# A minibinder against an Oligoflexus phage tail assembly protein

The starting design is a 94-residue minibinder that lays its helix and one edge of its sheet against a phage tail assembly protein from Oligoflexus sp. (the target sequence may be a single domain of it).

Target sequence: MEIKLKWPFEHEGTRYESIKVPDYIQVGHRRIYAKSKDLEKEDAGITLCAALCEIPEAAFDRLSLDDFEKLTGAVRDLFNSAGQKKQKSQPKKETSRGS

Starting design: GELVVTFYDGQASIRFEGLKPNDTVSADPKNRRIVYRDPDTGREDILTVDDKGVLTVTFTEADGSVRTDTFQLSEAELVTVEMQILFIHFMSNN

Structure prediction before any mutation:
Amino acid sequence: MEIKLKWPFEHEGTRYESIKVPDYIQVGHRRIYAKSKDLEKEDAGITLCAALCEIPEAAFDRLSLDDFEKLTGAVRDLFNSAGQKKQKSQPKKETSRGS
Amino acid sequence: GELVVTFYDGQASIRFEGLKPNDTVSADPKNRRIVYRDPDTGREDILTVDDKGVLTVTFTEADGSVRTDTFQLSEAELVTVEMQILFIHFMSNN
């Protein structure tokens, strides 16, 4: 999924006009948890989102608040499988309050 | 509302269904724990992951009765669960 930035920016010679958010989580992302589990709430979120989008944290810091909020919404959608446009199979099982 | 974990091919998804404005969600990535509470009824759902990758959801009903669901996570499922605990921590307002 590609998020078009309302406020493009440059960082280290690269111009960012859009940010890619992955359509699925990969095993290679496991390092994010190890880096982030002891960070304060805000730093953990920045580390998580920058790593998922494969951009430097310093570049991530240049996002406008509007673009940051749009990007975090897309990250929430990545984890929320219900109603997603991803090509996924039916759930194999889930927890149930009633049983 | 309730805390629901859904398992797909190689992934697990944590979601909250039917949240009301006063419901609370808190996450503790260091301890791999999420707590959902419904303050109107006193219901509580607690998700934990232990050091062996065993995920447990504990449902406490308004009458105090308790039920648990327990699942051994694959490595891929564990990664997705851990990242979601981080994200929920970042987005939660507890």

On the binder's helix, M83, L86, F87 and F90 rest against the target's helices, in a largely hydrophobic patch that includes I32, Y33, L48, V75 and F79. The binder's first strand pairs with the target's tail at K92, K93 and T95, while binder D45 and E61 form salt bridges with target R97.

All structures here are models, and every verdict on binding is a computed prediction, not a measurement. Each step applies one or more substitutions to the current lead, the best design so far, and is judged against it.

## Step 1: D69E

If we introduce D69E, the prediction is steady binding. Binder D69, on strand 7, hydrogen-bonds to the backbone of target S96. The longer glutamate keeps that bond, adds one to the serine side chain and touches target T95. Binder E17 also ends up near the like-charged target E94, which may offset the gains. The starting design remains the current lead.

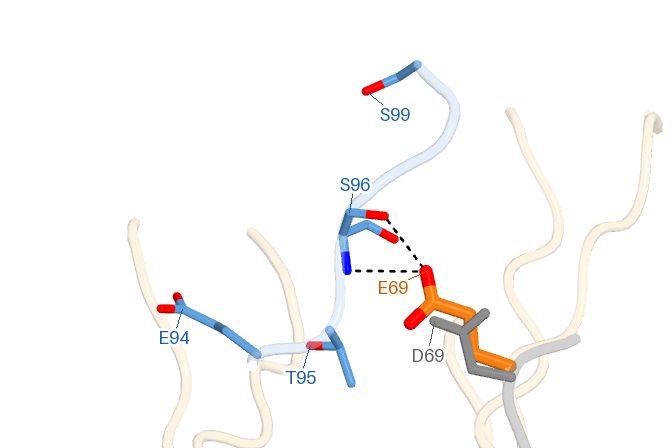
D69E near target E94, T95, S96 and S99, with the old side chain in gray, the new one in orange and target residues in blue. The close-ups each come from a single predicted structure, whose polar contacts are dashed; only those that persist from model to model count as bonds in the text.

## Step 2: H89Y

H89Y is a predicted gain for binding. Near the end of the binder's helix, histidine lies against target K41 alone, whereas tyrosine also reaches A44. The larger ring probably covers more of the lysine's aliphatic stem and the small alanine beside it. Binder E2 also gains a hydrogen bond to the backbone of target R97. This design becomes the current lead.

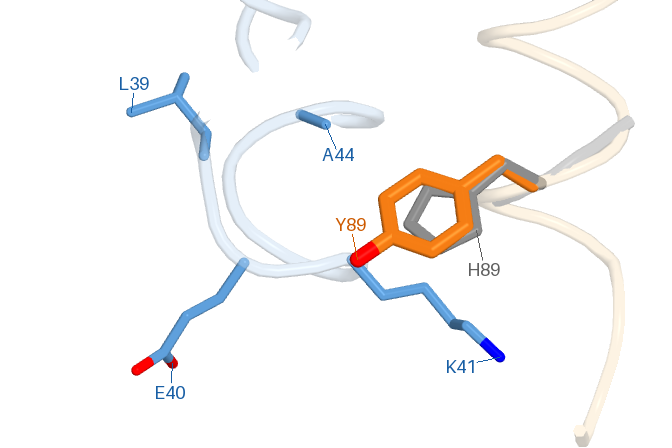
H89Y beside target L39, E40, K41 and A44.

## Step 3: L86Y

In a word, the prediction for L86Y is worse, and by a wide margin. Leucine sits on the binder's helix against target Y33 and S36. With tyrosine, the model finds no placement it can trust, so the new contacts are unknown. A plausible reading is that a rigid, hydroxyl-tipped ring does not fit between the helices here. L86 stays.

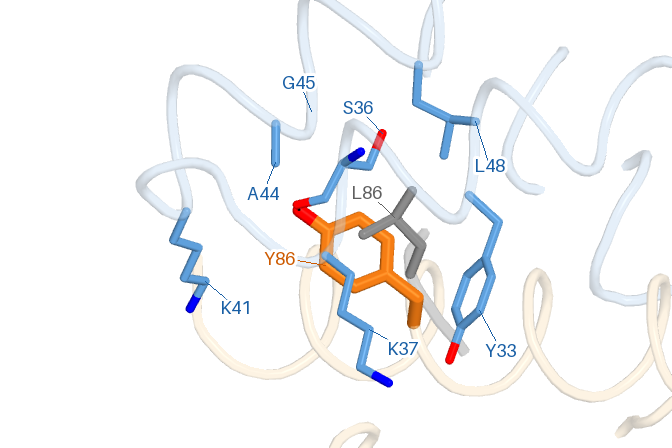
L86Y among target Y33, S36, K37, K41, A44, G45 and L48.

## Step 4: F87W/F90T

With F87W/F90T, we see tighter predicted binding. Tryptophan at binder position 87 meets the same target residues as phenylalanine did (L48, V75, R76 and F79), but offers them a broader ring. One helical turn along, F90 contacts target E42, G45 and F68, while the smaller threonine sits against A44 and G45.

The pair may shift bulk to where the target has room for it, though neither substitution can be credited alone. Both enter the current lead.

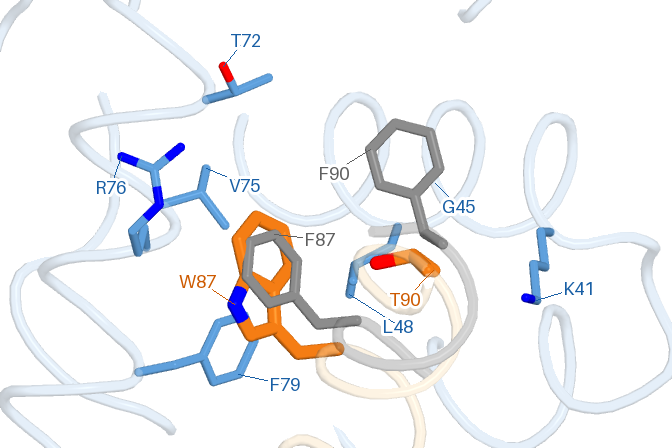
F87W/F90T with target K41, G45, L48, T72, V75, R76 and F79.

## Step 5: S13N/V79A

S13N/V79A comes out as a gain for modelled binding. On the binder's second strand, serine only grazes target G83, and asparagine makes similarly light contact with target F79 and Q84. On the helix, trimming valine to alanine gives up target V27 but keeps R30.

Nearby, binder E75 gains a salt bridge with target R30, and binder M83 gains contact with target I25. The smaller residue may let the helix settle closer, but the two effects are not separated. Both substitutions are carried forward.

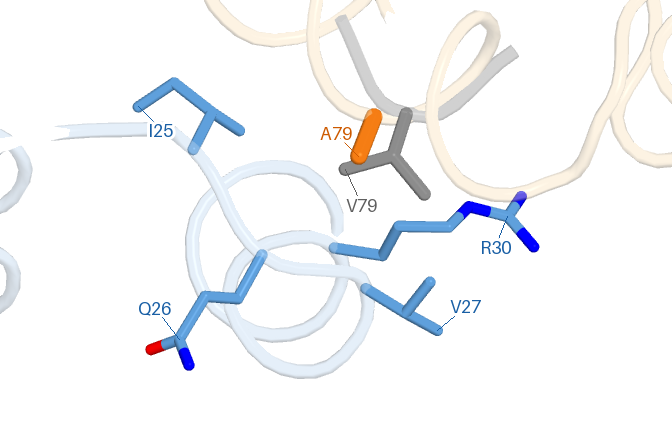
V79A facing target I25, Q26, V27 and R30.

## Step 6: E82D

The short verdict on E82D is much worse predicted binding. On the binder's helix, both acids form a salt bridge with target R30 and lie against Y33, so the direct contacts do not explain the drop.

The losses lie elsewhere: binder P29 and R32 leave target Y33, and binder K30 loses its backbone hydrogen bond with target K37. Perhaps the shorter aspartate holds its bridge only by shifting the binder. E82 is retained.

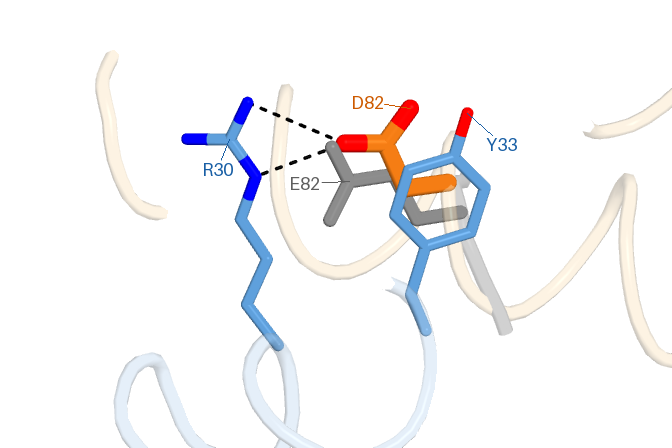
E82D with target R30 and Y33.

## Step 7: T60Q/Y89R

Introducing T60Q/Y89R gives far looser binding in the model. Binder position 60, on strand 6, only brushes target R97 with either side chain. In the current lead, Y89 lies against target E40, K41 and A44 and hydrogen-bonds to the backbone of L39 and K41. Arginine bonds to the backbone of S36 and L39, but of that packing it keeps only K41.

Binder S92 also loses a hydrogen bond to target K41. Removing the ring and putting a positive charge beside a lysine is the likelier cause, although it is not tested alone. Neither substitution is kept.

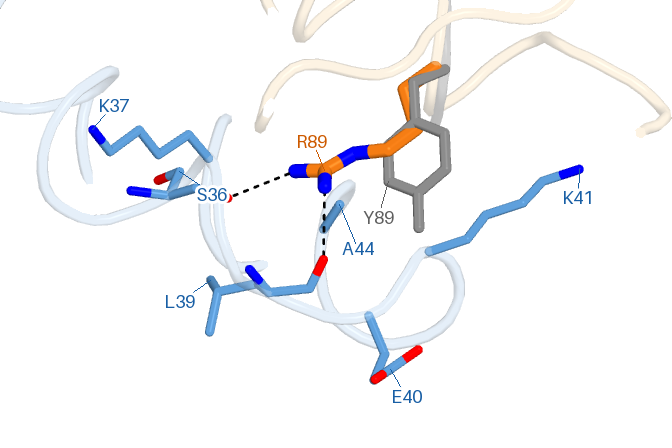
Y89R near target S36, K37, L39, E40, K41 and A44.

## Step 8: N93P

N93P is predicted to be binding-neutral. This is the binder's penultimate residue, beyond the helix, and both asparagine and proline make only glancing contact with target K41. Stiffening the backbone at such a peripheral spot seems to matter little. The current lead is unchanged.

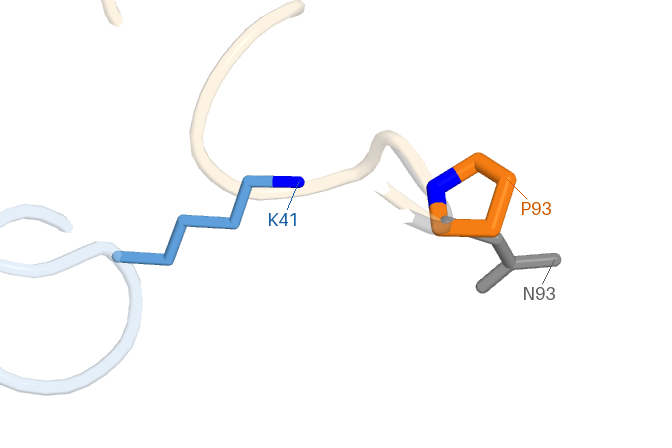
N93P next to target K41.

## Step 9: D9E

One word covers the prediction for D9E: neutral. In the loop after the binder's first strand, aspartate forms a salt bridge with target K92, while glutamate hardly reaches that lysine. The bridge therefore appears to contribute little, as is common for ion pairs exposed to water. D9 stays.

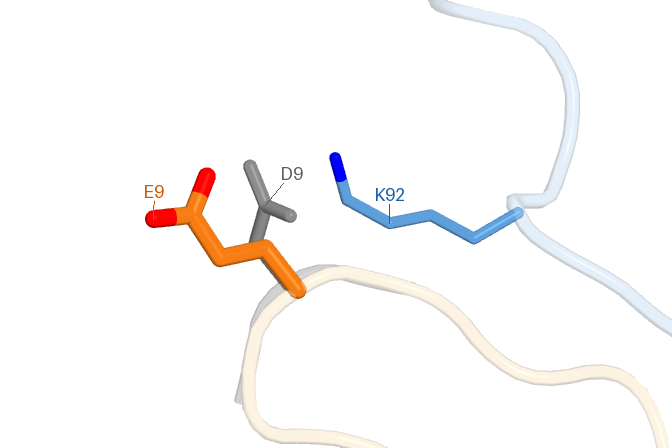
D9E alongside target K92.

## Step 10: A79T/W87F

If we introduce A79T/W87F, predicted binding becomes far looser. Threonine at binder position 79 adds target V27 to the contact with R30, much as valine did. Phenylalanine at 87 touches the same target residues as tryptophan (L48, V75, R76 and F79) with a smaller ring. Binder P29 and K30 lose contacts with target Y33 and K37, respectively.

The result fits steps 4 and 5, suggesting a preference for a small residue at 79, a large one at 87, or both. The pair is dropped.

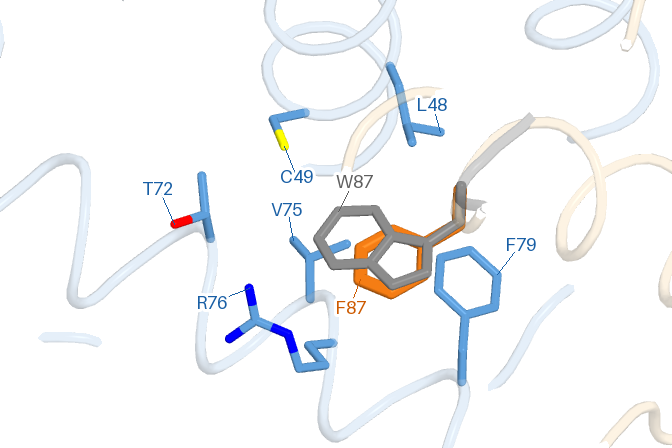
W87F against target L48, C49, T72, V75, R76 and F79.

## Step 11: D9I/N93W

D9I/N93W is neutral for computed binding. Isoleucine in the binder's loop trades the salt bridge with target K92 for a contact with Q90. Tryptophan near the binder's end finds no consistent partner, where asparagine had skimmed target K41. Together with steps 8 and 9, this suggests that both positions tolerate very different chemistry. Neither substitution is adopted.

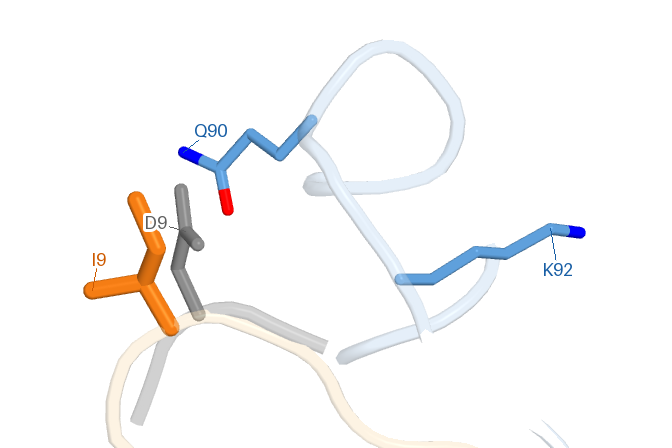
D9I with target Q90 and K92.

## Step 12: M83W

Summed up briefly, M83W is predicted to be far worse. Methionine, in the middle of the binder's helix, fits among target I25, H29, I32, Y33 and F79. Tryptophan reaches L48 and L52 but loses I32 and Y33. Binder E75 and I85 also part from target V27 and Y33, respectively.

A flexible methionine can follow the shape of a pocket, whereas the rigid indole probably pushes the helix out of position. M83 stays.

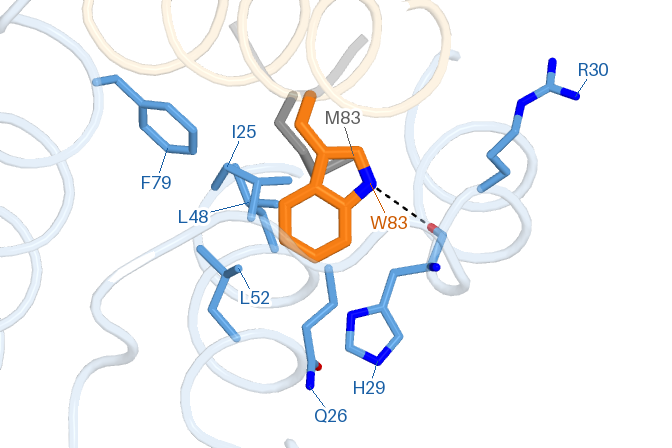
M83W among target I25, Q26, H29, R30, L48, L52 and F79.

## Step 13: A76S

With A76S in place, we see tighter binding in the model. Both alanine and serine, near the start of the binder's helix, scarcely touch target V27, so local contacts do not explain the gain.

The visible changes involve the target's tail. Binder T6 gains a hydrogen bond to the backbone of target G83, binder Y8 moves from target Q87 and P91 to Q84 and K85, and binder D9 loses its bridge with target K92. Whether serine causes this rearrangement is unclear. A76S joins the current lead.

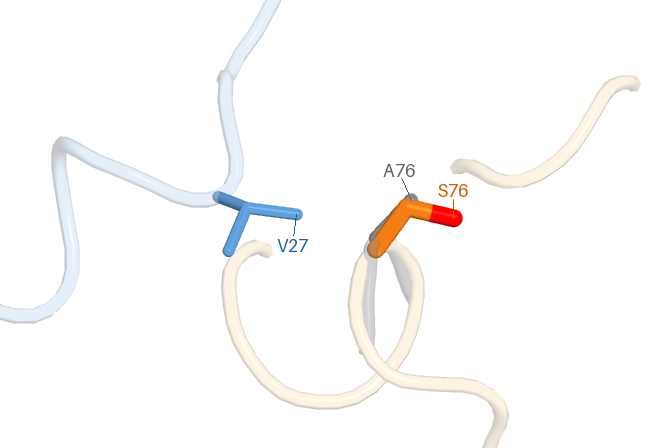
A76S near target V27.

## Step 14: T70E

T70E is binding-neutral by prediction. Neither threonine nor glutamate at this position on the binder's seventh strand keeps any regular contact with the target, so the added charge presumably has no partner. T70 is retained.

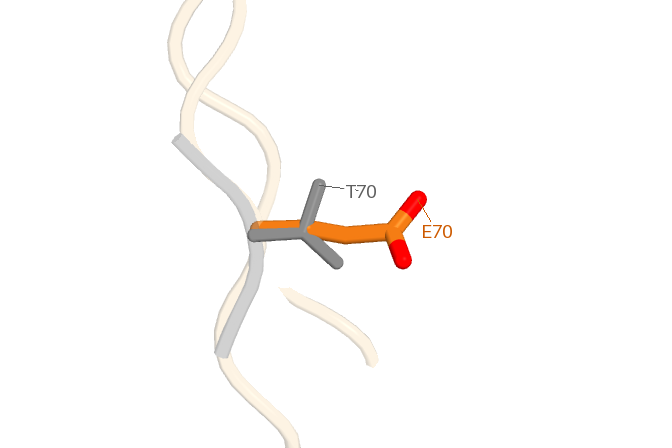
T70E, with no target residue close enough to be drawn.

## Step 15: F59I/E82Q

The one-word prediction for F59I/E82Q is neutral. On binder strand 6, phenylalanine rests against target S96 and R97, and isoleucine gives up both. At binder position 82, glutamine replaces the salt bridge to target R30 with a hydrogen bond and still lies against Y33.

Glutamine has glutamate's length without its charge, so comparison with E82D suggests that reach matters more than charge, unless the two substitutions here offset each other. The current lead stands.

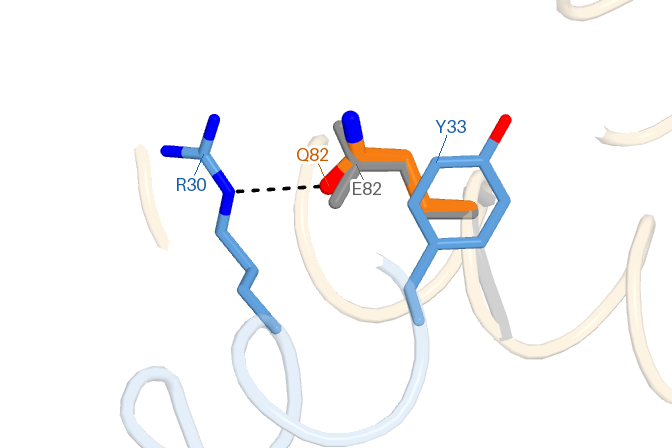
E82Q beside target R30 and Y33.

## Step 16: E82F

If we introduce E82F, the expected result is looser binding. The ring lies against target R30 and Y33 but cannot form glutamate's salt bridge. Binder T6 and Q11 also lose hydrogen bonds to the target's backbone. Across the variants tried, position 82 seems to need both sufficient length and a polar tip for the arginine. E82 stays.

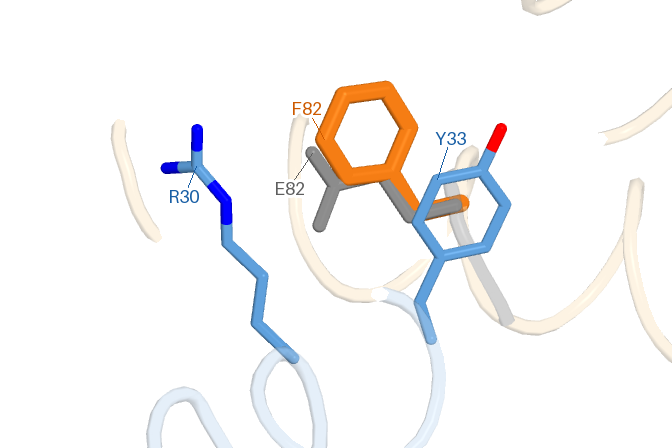
E82F against target R30 and Y33.

## Step 17: K30L/F71W

K30L/F71W is neither a gain nor a loss for predicted binding. Binder K30, in a loop, only skirts target Y33, K37 and D38, while leucine settles against K37 with a hydrogen bond between the backbones. On binder strand 7, tryptophan keeps phenylalanine's contact with target T95 but loses K93. These changes may cancel, or may simply be minor. Neither is carried forward.

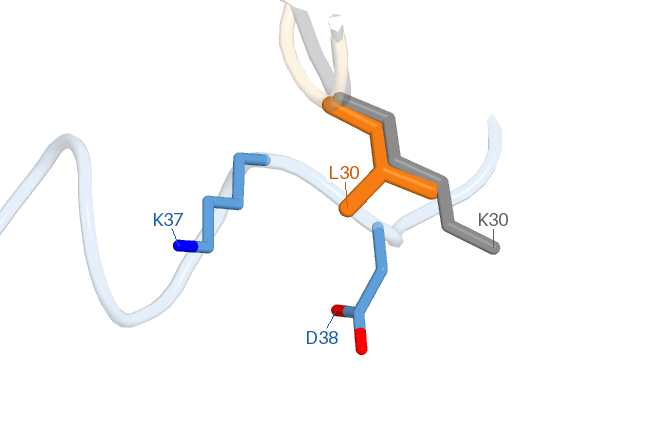
K30L near target K37 and D38.

## Step 18: F71Y

In a word, F71Y is neutral in the model. Binder F71 touches target K93 and T95, whereas tyrosine holds no lasting contact with the target. Since neither this substitution nor the pair containing F71W shifts the outcome, the ring's contact with the tail appears dispensable. F71 stays.

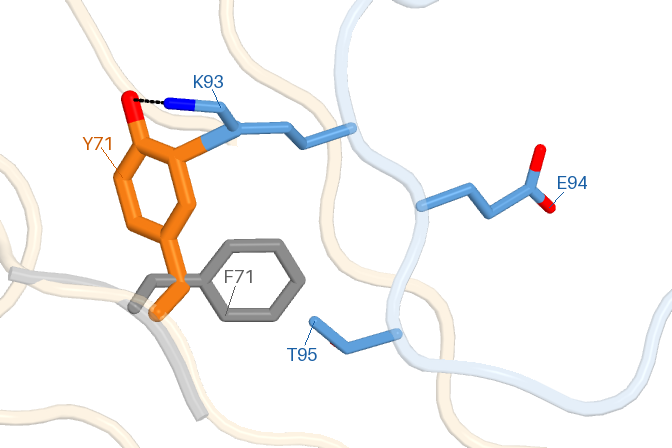
F71Y with target K93, E94 and T95.

## Step 19: E77Y

With E77Y, we see far looser predicted binding. Glutamate, early in the binder's helix, forms a salt bridge with target K93. The tyrosine variant yields no reliable model of the complex, so its contacts cannot be read. The lost charge may release the target's tail, or the ring may crowd it. E77 is retained.

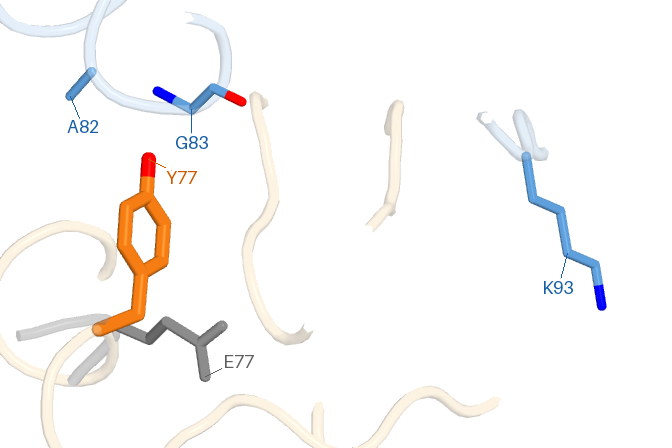
E77Y near target A82, G83 and K93.

## The final design

The best design is the lead from step 13, carrying S13N/A76S/V79A/F87W/H89Y/F90T. Its predicted binding is far better than that of the starting design, and its interface is modelled with confidence.

Final design: GELVVTFYDGQANIRFEGLKPNDTVSADPKNRRIVYRDPDTGREDILTVDDKGVLTVTFTEADGSVRTDTFQLSESELATVEMQILWIYTMSNN

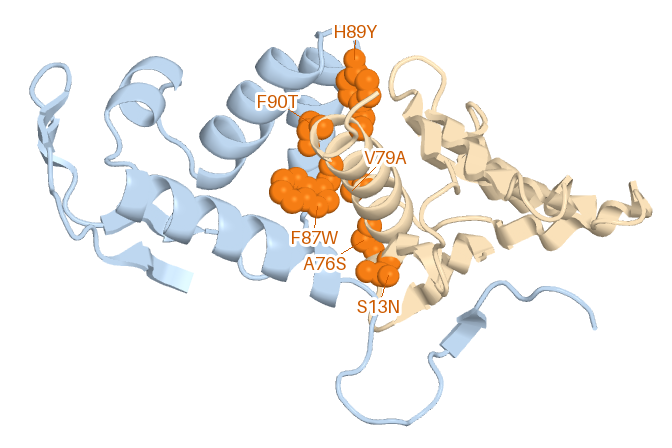
The final complex, with the target in pale blue, the binder in pale orange and side chains that differ from the start as orange spheres.

## What this target wants from a binder

The predictions favor a helix with closely fitted hydrophobic side chains. Binder position 83 suits a flexible methionine among target I25, H29, I32 and F79, and position 86 suits leucine against target Y33 and S36. Tyrosine at 89 covers target K41 and A44. Tryptophan at 87, facing target L48, V75, R76 and F79, is favored together with a small threonine at 90. Alanine at 79 is favored together with asparagine at 13, and serine at 76 helps for reasons that remain unclear.

Around this core, the models favor a long polar side chain at binder position 82 for target R30, and keeping glutamate at 77 for target K93. The final design also retains the strand pairing with the target's tail and the salt bridges from binder D45 and E61 to target R97, though no step tests these directly.

The substitutions to avoid, by prediction, are the bulky aromatics tried at binder positions 77, 83 and 86, aspartate or phenylalanine at 82, the A79T/W87F pair and probably arginine at 89. Those tried at 9, 69, 70, 71 and 93 make little predicted difference, even when they add or remove contacts.